# Side-chain swaps in a nanobody against an SmpA / OmlA family protein

The target was an SmpA / OmlA family protein from Planococcaceae.

Target sequence: MKRILQTVLLSFLLVGCSDVYSKSDSSPILDKEFIEANAKIGQTKDEVEEIFGTEYFAGKGEFETNEVWVYDKVNDDFEYEKSIQRVPFDAIREGNVDYQLYINFVEDEAFMYLYIYRGEDGELWQYQVNPDGTTQDKKM

Starting nanobody, numbered sequentially rather than by an antibody scheme: QLQLVESGGGLVQAGGSLRLSCTASGSPYLMGWFRQGPGKEREFVAYIIWATGRTYYADSVKGRFTISRDNAKNTLYLQMNSLKSEDTAVYYCAAVDLDDPLLKVWGKGTRVTVSS

Backbone model:
Amino acid sequence: MKRILQTVLLSFLLVGCSDVYSKSDSSPILDKEFIEANAKIGQTKDEVEEIFGTEYFAGKGEFETNEVWVYDKVNDDFEYEKSIQRVPFDAIREGNVDYQLYINFVEDEAFMYLYIYRGEDGELWQYQVNPDGTTQDKKM
Amino acid sequence: QLQLVESGGGLVQAGGSLRLSCTASGSPYLMGWFRQGPGKEREFVAYIIWATGRTYYADSVKGRFTISRDNAKNTLYLQMNSLKSEDTAVYYCAAVDLDDPLLKVWGKGTRVTVSS
């Protein structure tokens, strides 16, 4: 096994290993637990895309030099106007949108995460990672 | 609810200095300054990330203006040096509330006039 693997891998299996790693992947499930484990201050845009995926919409934040990315999960054929200034509270409350995750960047670094979701109590909640790394989770 | 009160505007000669203040009645996570000159659109000047003190400036004011904060007084400052006539504007304090981070709040503005 060891000698055969060494000989065959040099000319053949290296290409195969590359193909396995390039397969299309579905976006991760951005549930509350995932956000708590993975949302960290100081992550670069490349790191955020690697962790949270590339299916976001973006815009300029309230202070023109910051950039905001928004991840959402929209159910069925539901559609809403996507804007970084407007949260679809009713759609989230009603289950047509599972969440919105806002990631605020200064230059290339995440400095705040805001996750808006429907809790088990049926109410809107926000979980946030603040610029100093502290967290809070509260009913809206 | 976050509320903002600006002060420190006035008349100053070109080349002079002026310091603006803005006191918040809440917990901001971002605070900054915008300005609107005669016949112009409102433009960004500078901001500070409240918890860390990290700052960012518009190119037009880099090296002349310094934004800072005093946590104990919950007060934002804009030190404006080497003032030019083009700095004449109404200066607005703005903040984003830590407890409602989707809400941006504006002050009423303070007028700065730079005379030749």

Every structure and binding outcome described here was predicted by computation, and none was measured.

Mutant 1. With the binder's Pro101 changed to Ile, the nanobody was predicted to bind the target less tightly than the starting design. Both side chains rested against the target's Met112 and Leu114, so the contacts did not explain the loss. Proline restricts the backbone and may have held this loop in a favorable shape. The swap was dropped.

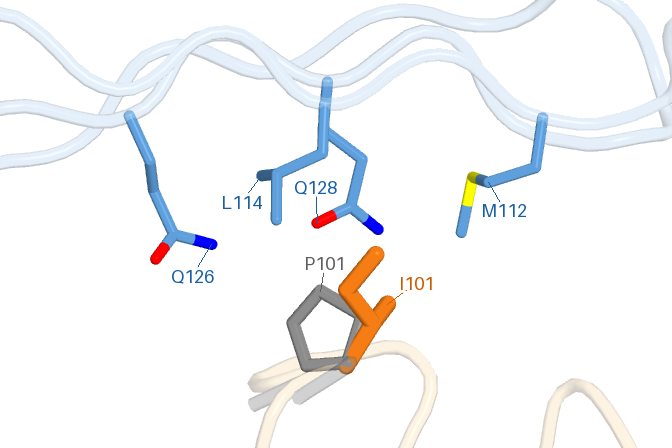
Pro101 to Ile beside the target's Met112 and Leu114, with the old side chain in gray, the new one in orange and target residues in blue. Only one of the repeated predictions is pictured each time, with dashes for its possible hydrogen bonds; some don't hold up in repeat predictions, and the text doesn't count them.

Mutant 2. Changing Leu30 to Phe yielded a binder expected to grip the target less firmly than the starting design. Like the leucine, the ring lay against the target's Phe63 and Phe111. Elsewhere, binder Ile49 lost touch with target Val106, and binder Val96 with target Glu62. The larger side chain gained no new partner and may have nudged the surfaces apart, and Leu30 stayed.

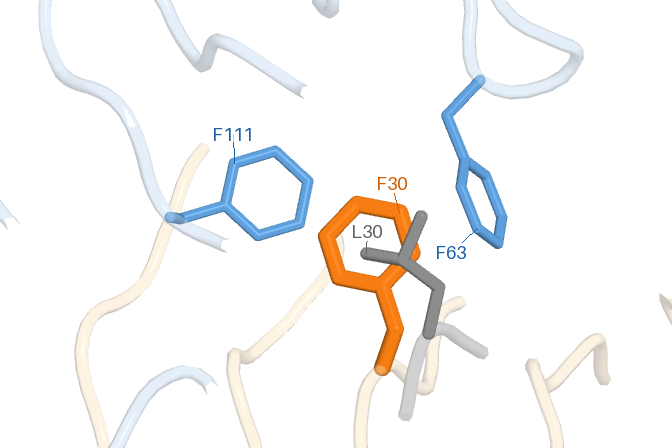
Leu30 to Phe, with the target's Phe63 and Phe111.

Mutant 3. The binder bearing Leu102 to Ile was modelled as engaging the target less tightly than the starting design. Isoleucine kept the leucine's contacts with the target's Val87, Tyr102 and Leu114 and added Gln85, while binder Ile49 parted from target Val106. Branching next to the backbone may have fitted this largely nonpolar patch less comfortably. The swap was set aside.

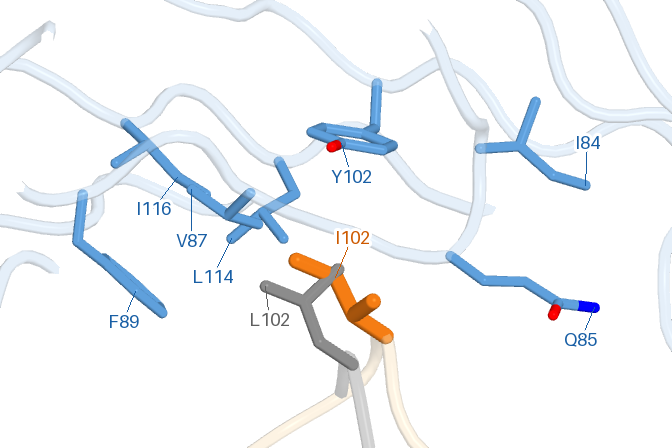
Leu102 to Ile among the target's Gln85, Val87, Tyr102 and Leu114.

Mutant 4. Incorporating Val96 to Lys boosted the predicted affinity. Valine had touched the target's Glu62 and Phe63, whereas lysine formed a salt bridge with Glu62 and still lay against Phe63. A hydrocarbon stem with a positive tip probably suited this pairing of an aromatic ring and an acid. The gain came even though binder Leu30 and Tyr56 lost contact with target Phe111 and Glu107, respectively. This mutant became the best design so far.

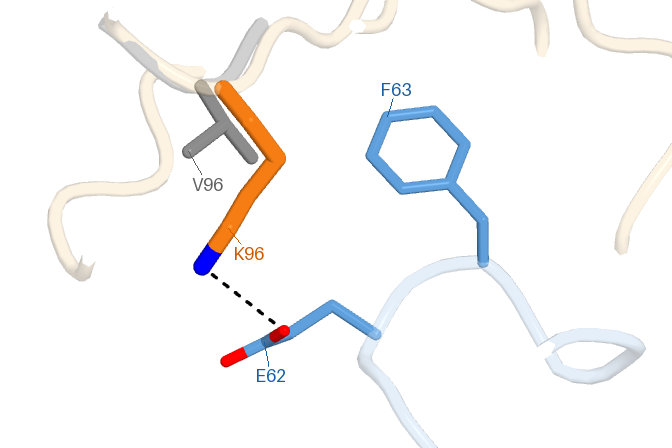
Val96 to Lys, with the target's Glu62 and Phe63.

Mutant 5. With Leu102 to Phe in place, the binder was predicted to outbind the best design so far. The ring retained the target's Val87, Tyr102 and Leu114 as partners and also reached Ile116. Other contacts shifted: binder Pro101 met target Gln126, for example, while binder Tyr47 lost a hydrogen bond to target Thr65. A side chain with longer reach may have filled the nonpolar patch better in this design. Phe102 was carried forward with Lys96.

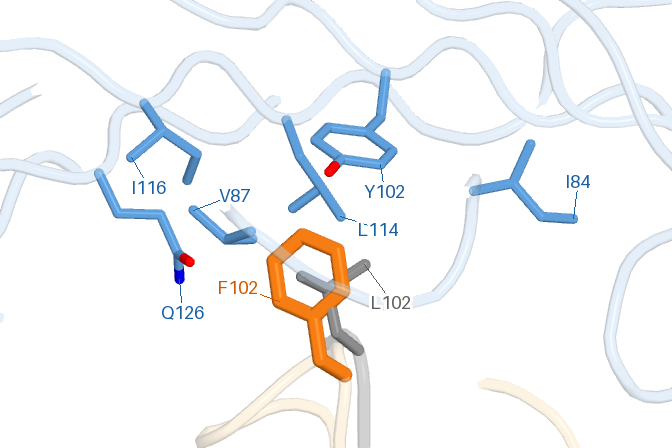
Leu102 to Phe among the target's Val87, Tyr102, Leu114 and Ile116.

Mutant 6. With Pro101 changed to Asp, the binder was predicted to bind far less tightly than the best design so far. Proline had rested on the target's Met112, Leu114 and Gln126. The mutant could not be placed reliably on the target, so there were no new contacts to interpret. Losing proline's rigidity while bringing a charge to a mostly nonpolar surface was a plausible cause. Pro101 was retained.

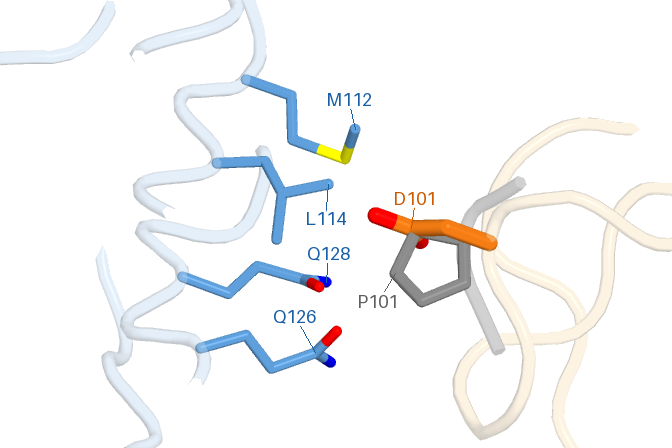
Pro101 to Asp, with the target's Met112, Leu114, Gln126 and Gln128.

Mutant 7. Swapping Ile49 to Asn gave a binder whose computed grip was less firm than that of the best design so far. Isoleucine had nestled against the target's Val106, Phe111 and Pro131, but asparagine only grazed Phe111 and Pro131. Contacts elsewhere were both gained and lost. A polar amide was probably a poor replacement for hydrocarbon on this hydrophobic surface, and Ile49 stayed.

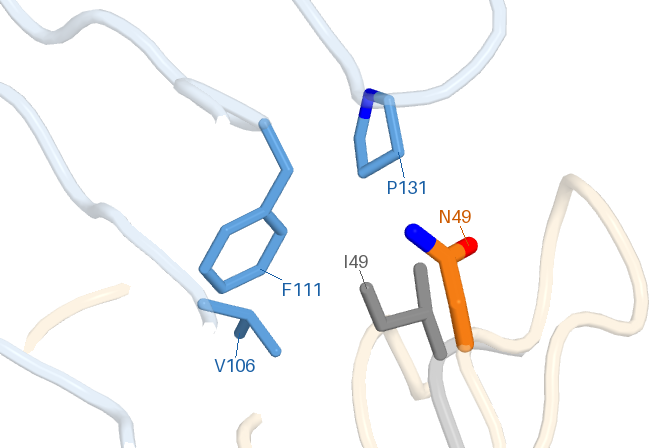
Ile49 to Asn beside the target's Val106, Phe111 and Pro131.

Mutant 8. The binder bearing Lys96 to Asn was expected to engage the target less tightly than the best design so far. The short, neutral side chain gave up the salt bridge to the target's Glu62 and scarcely reached Phe63. New contacts elsewhere, including a hydrogen bond from binder Tyr47 to target Thr65, did not compensate. This supported the inference that lysine's charge and length mattered, and Lys96 was kept.

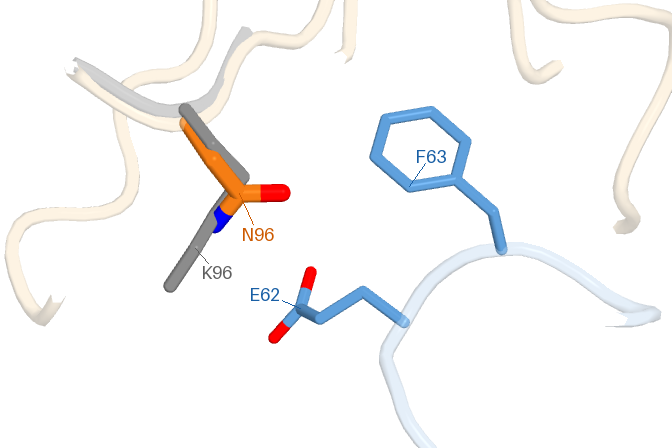
Lys96 to Asn, with the target's Glu62 and Phe63.

Mutant 9. Incorporating Phe102 to Met left the predicted affinity about the same as that of the best design so far. Methionine still met the target's Val87, Tyr102 and Leu114, exchanging Ile116 for Gln85, while binder Pro101 lost target Gln126. A long, flexible nonpolar chain apparently served as well as a ring, which suggested that neither aromaticity nor the Ile116 contact was essential. The binder kept Phe102.

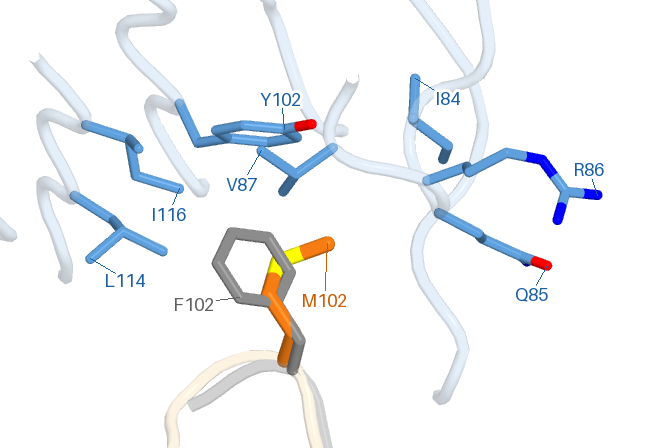
Phe102 to Met among the target's Gln85, Val87, Tyr102, Leu114 and Ile116.

Mutant 10. With Lys104 to Leu in place, the binder outperformed the best design so far in predicted binding. Lysine had lain against the target's Glu62 and Phe63 and formed a hydrogen bond to the Glu62 backbone. Leucine kept both neighbors without that bond. Since binder Lys96 already paired with Glu62, a nonpolar group beside Phe63 may have been worth more than another charge. Among other shifts, binder Leu30 regained target Phe111 and binder Tyr47 its hydrogen bond to target Thr65. Leu104 was carried forward.

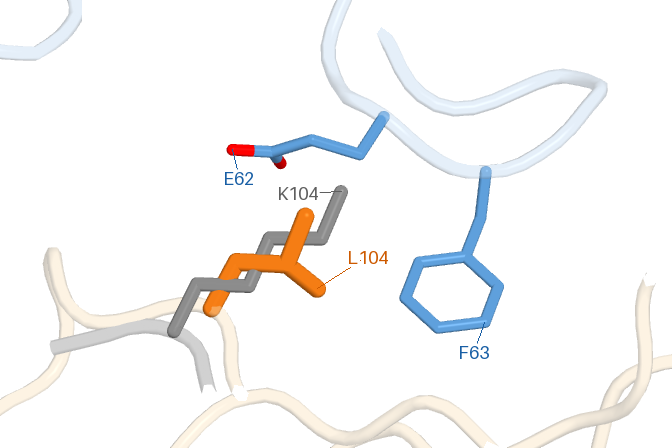
Lys104 to Leu beside the target's Glu62 and Phe63.

Mutant 11. With Met31 changed to Ile, the binder was predicted to bind more tightly than the best design so far. Both residues merely brushed the target's Phe63, and the only new contact arose elsewhere, between binder Arg54 and target Val106. The local contacts did not account for the gain, although an indirect effect on the binder's shape was possible. Ile31 joined Lys96, Phe102 and Leu104.

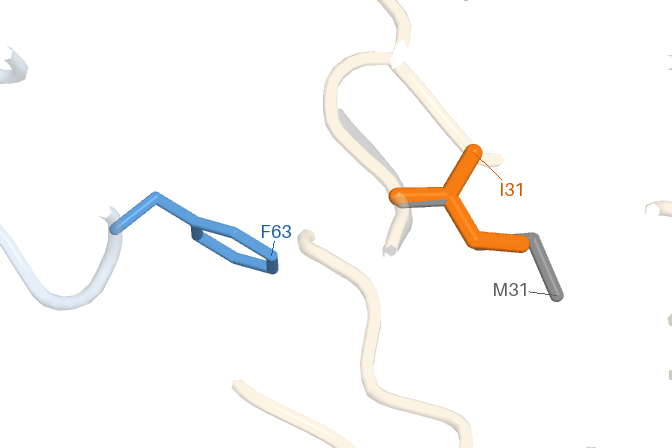
Met31 to Ile, with the target's Phe63.

Mutant 12. Changing Tyr56 to Glu yielded a binder expected to hold the target less firmly than the best design so far. Tyrosine had lain across the target's Glu64, Thr65 and Glu107. Glutamate instead touched target Val106 and brought its negative charge close to Glu107. Repulsion, together with the loss of the ring's contacts, was the likely cause. The swap was dropped.

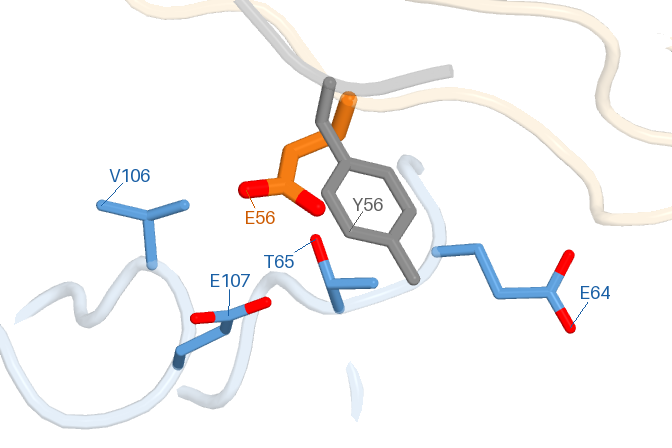
Tyr56 to Glu among the target's Glu64, Thr65, Val106 and Glu107.

Mutant 13. The binder bearing Tyr56 to His was modelled as engaging the target about as tightly as the best design so far. Histidine stayed against the target's Glu64 and Thr65 and formed a hydrogen bond to Glu64, but no longer reached Glu107. The exchange seemed to balance, suggesting that either polar ring suited this acidic neighborhood. Tyr56 remained in place.

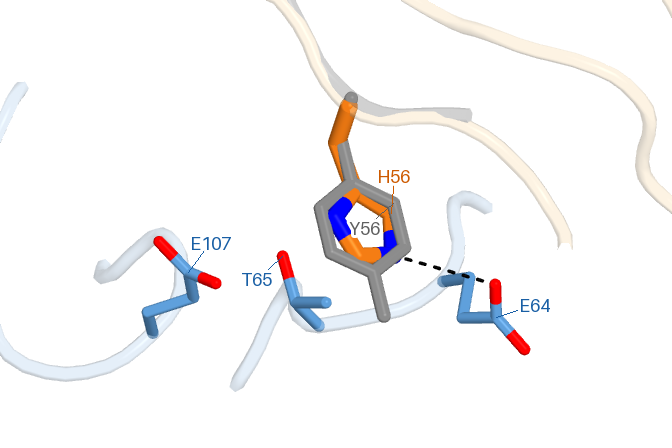
Tyr56 to His, with the target's Glu64, Thr65 and Glu107.

Mutant 14. Reverting Phe102 to Leu did not appreciably alter the predicted affinity of the best design so far. Phenylalanine had by then been touching the target's Gln85, Val87, Tyr102 and Leu114, and leucine kept only Tyr102 and Leu114. The ring's advantage in mutant 5 was thus no longer evident once the binder carried Leu104 and Ile31. The contacts did not show why, but the value of a swap can depend on the surrounding sequence. Phe102 was retained.

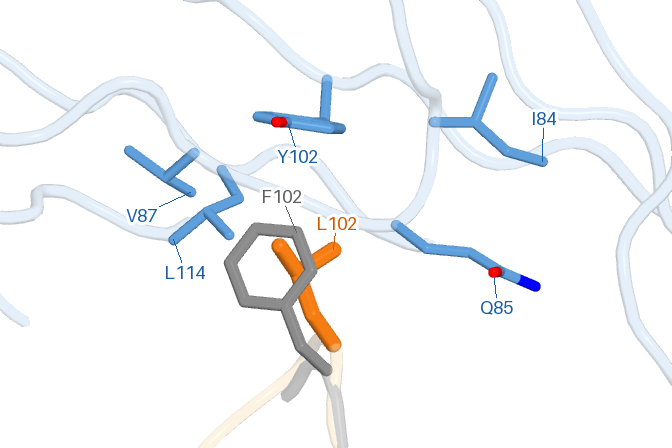
Phe102 to Leu beside the target's Gln85, Val87, Tyr102 and Leu114.

Mutant 15. With Leu98 to Tyr in place, the binder was predicted to fall far short of the best design so far. Leu98 had made a backbone hydrogen bond to the target's Gln128 and rested against Asn130. Tyrosine touched the target's Met112, Asn130 and Pro131, but the hydrogen bond was gone. Accommodating the ring may have pulled the binder's loop away from its position on the target strand. Leu98 stayed.

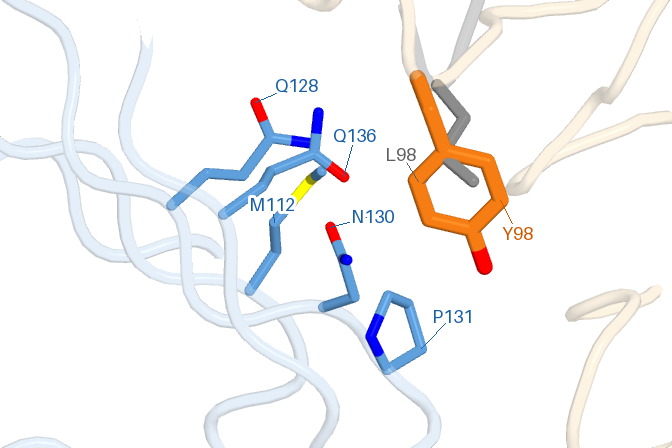
Leu98 to Tyr among the target's Met112, Gln128, Asn130 and Pro131.

Mutant 16. With Phe102 changed to Gly, the binder was predicted to bind much less tightly than the best design so far. The ring had covered the target's Gln85, Val87, Tyr102 and Leu114, whereas glycine made only glancing contact with Ile84, Gln85 and Tyr102. Contacts also changed at binder Tyr29, Leu30, Tyr47 and Ala51. Removing the side chain probably left the nonpolar patch unfilled and let the binder shift. The swap was discarded.

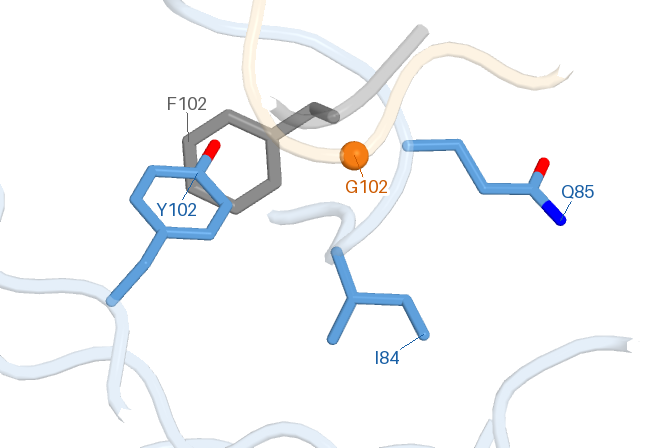
Phe102 to Gly, with the old binder laid onto the new pose beside the target's Ile84, Gln85 and Tyr102.

The best design overall was mutant 11, which combined Met31 to Ile, Val96 to Lys, Leu102 to Phe and Lys104 to Leu. It was predicted to bind far better than the starting design, and its interface was modelled with confidence.

Final sequence: QLQLVESGGGLVQAGGSLRLSCTASGSPYLIGWFRQGPGKEREFVAYIIWATGRTYYADSVKGRFTISRDNAKNTLYLQMNSLKSEDTAVYYCAAKDLDDPFLLVWGKGTRVTVSS

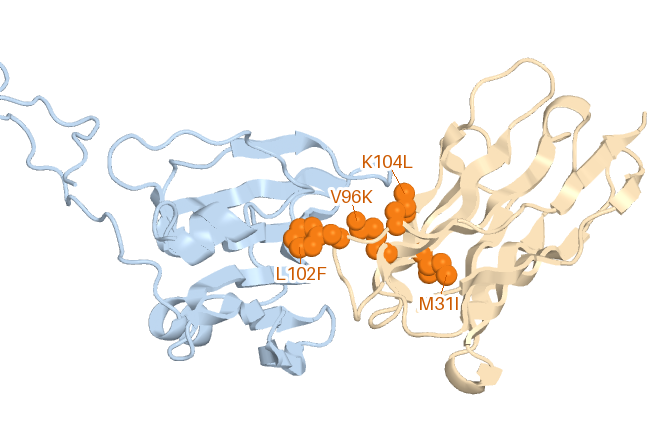
The whole final complex, with the target in pale blue, the binder in pale orange and the side chains that differ from the start as orange spheres.

The predictions favored a binder that surrounded the target's Phe63 with hydrocarbon and offered the neighboring Glu62 a positive partner. Lysine at binder position 96 did both, and with it present, leucine was preferred to lysine at 104. Leucine suited position 30 better than phenylalanine, and isoleucine was favored over methionine at 31 for reasons that remained unclear.

On the target patch formed by Val87, Tyr102 and Leu114, the predictions favored a sizable nonpolar side chain at binder position 102. Phenylalanine, methionine and, in the final sequence, leucine all served. The same binder loop did best with proline at 101 and with leucine at 98, where the backbone bonded to target Gln128. Binder position 49 called for a hydrophobic group against target Phe111 and Pro131, and position 56 for tyrosine or histidine beside target Glu64 and Thr65. The salt bridges from binder Arg54 to target Glu107 and Glu109, and the backbone hydrogen bond from binder Asp99 to target Lys138, appeared in both the starting and final models but were never tested by a swap.

The largest predicted losses came from aspartate at binder position 101, tyrosine at 98 and glycine at 102. The predictions also argued against isoleucine at 101 or 102, asparagine at 49 or 96, and a negative charge at 56, close to the target's Glu107.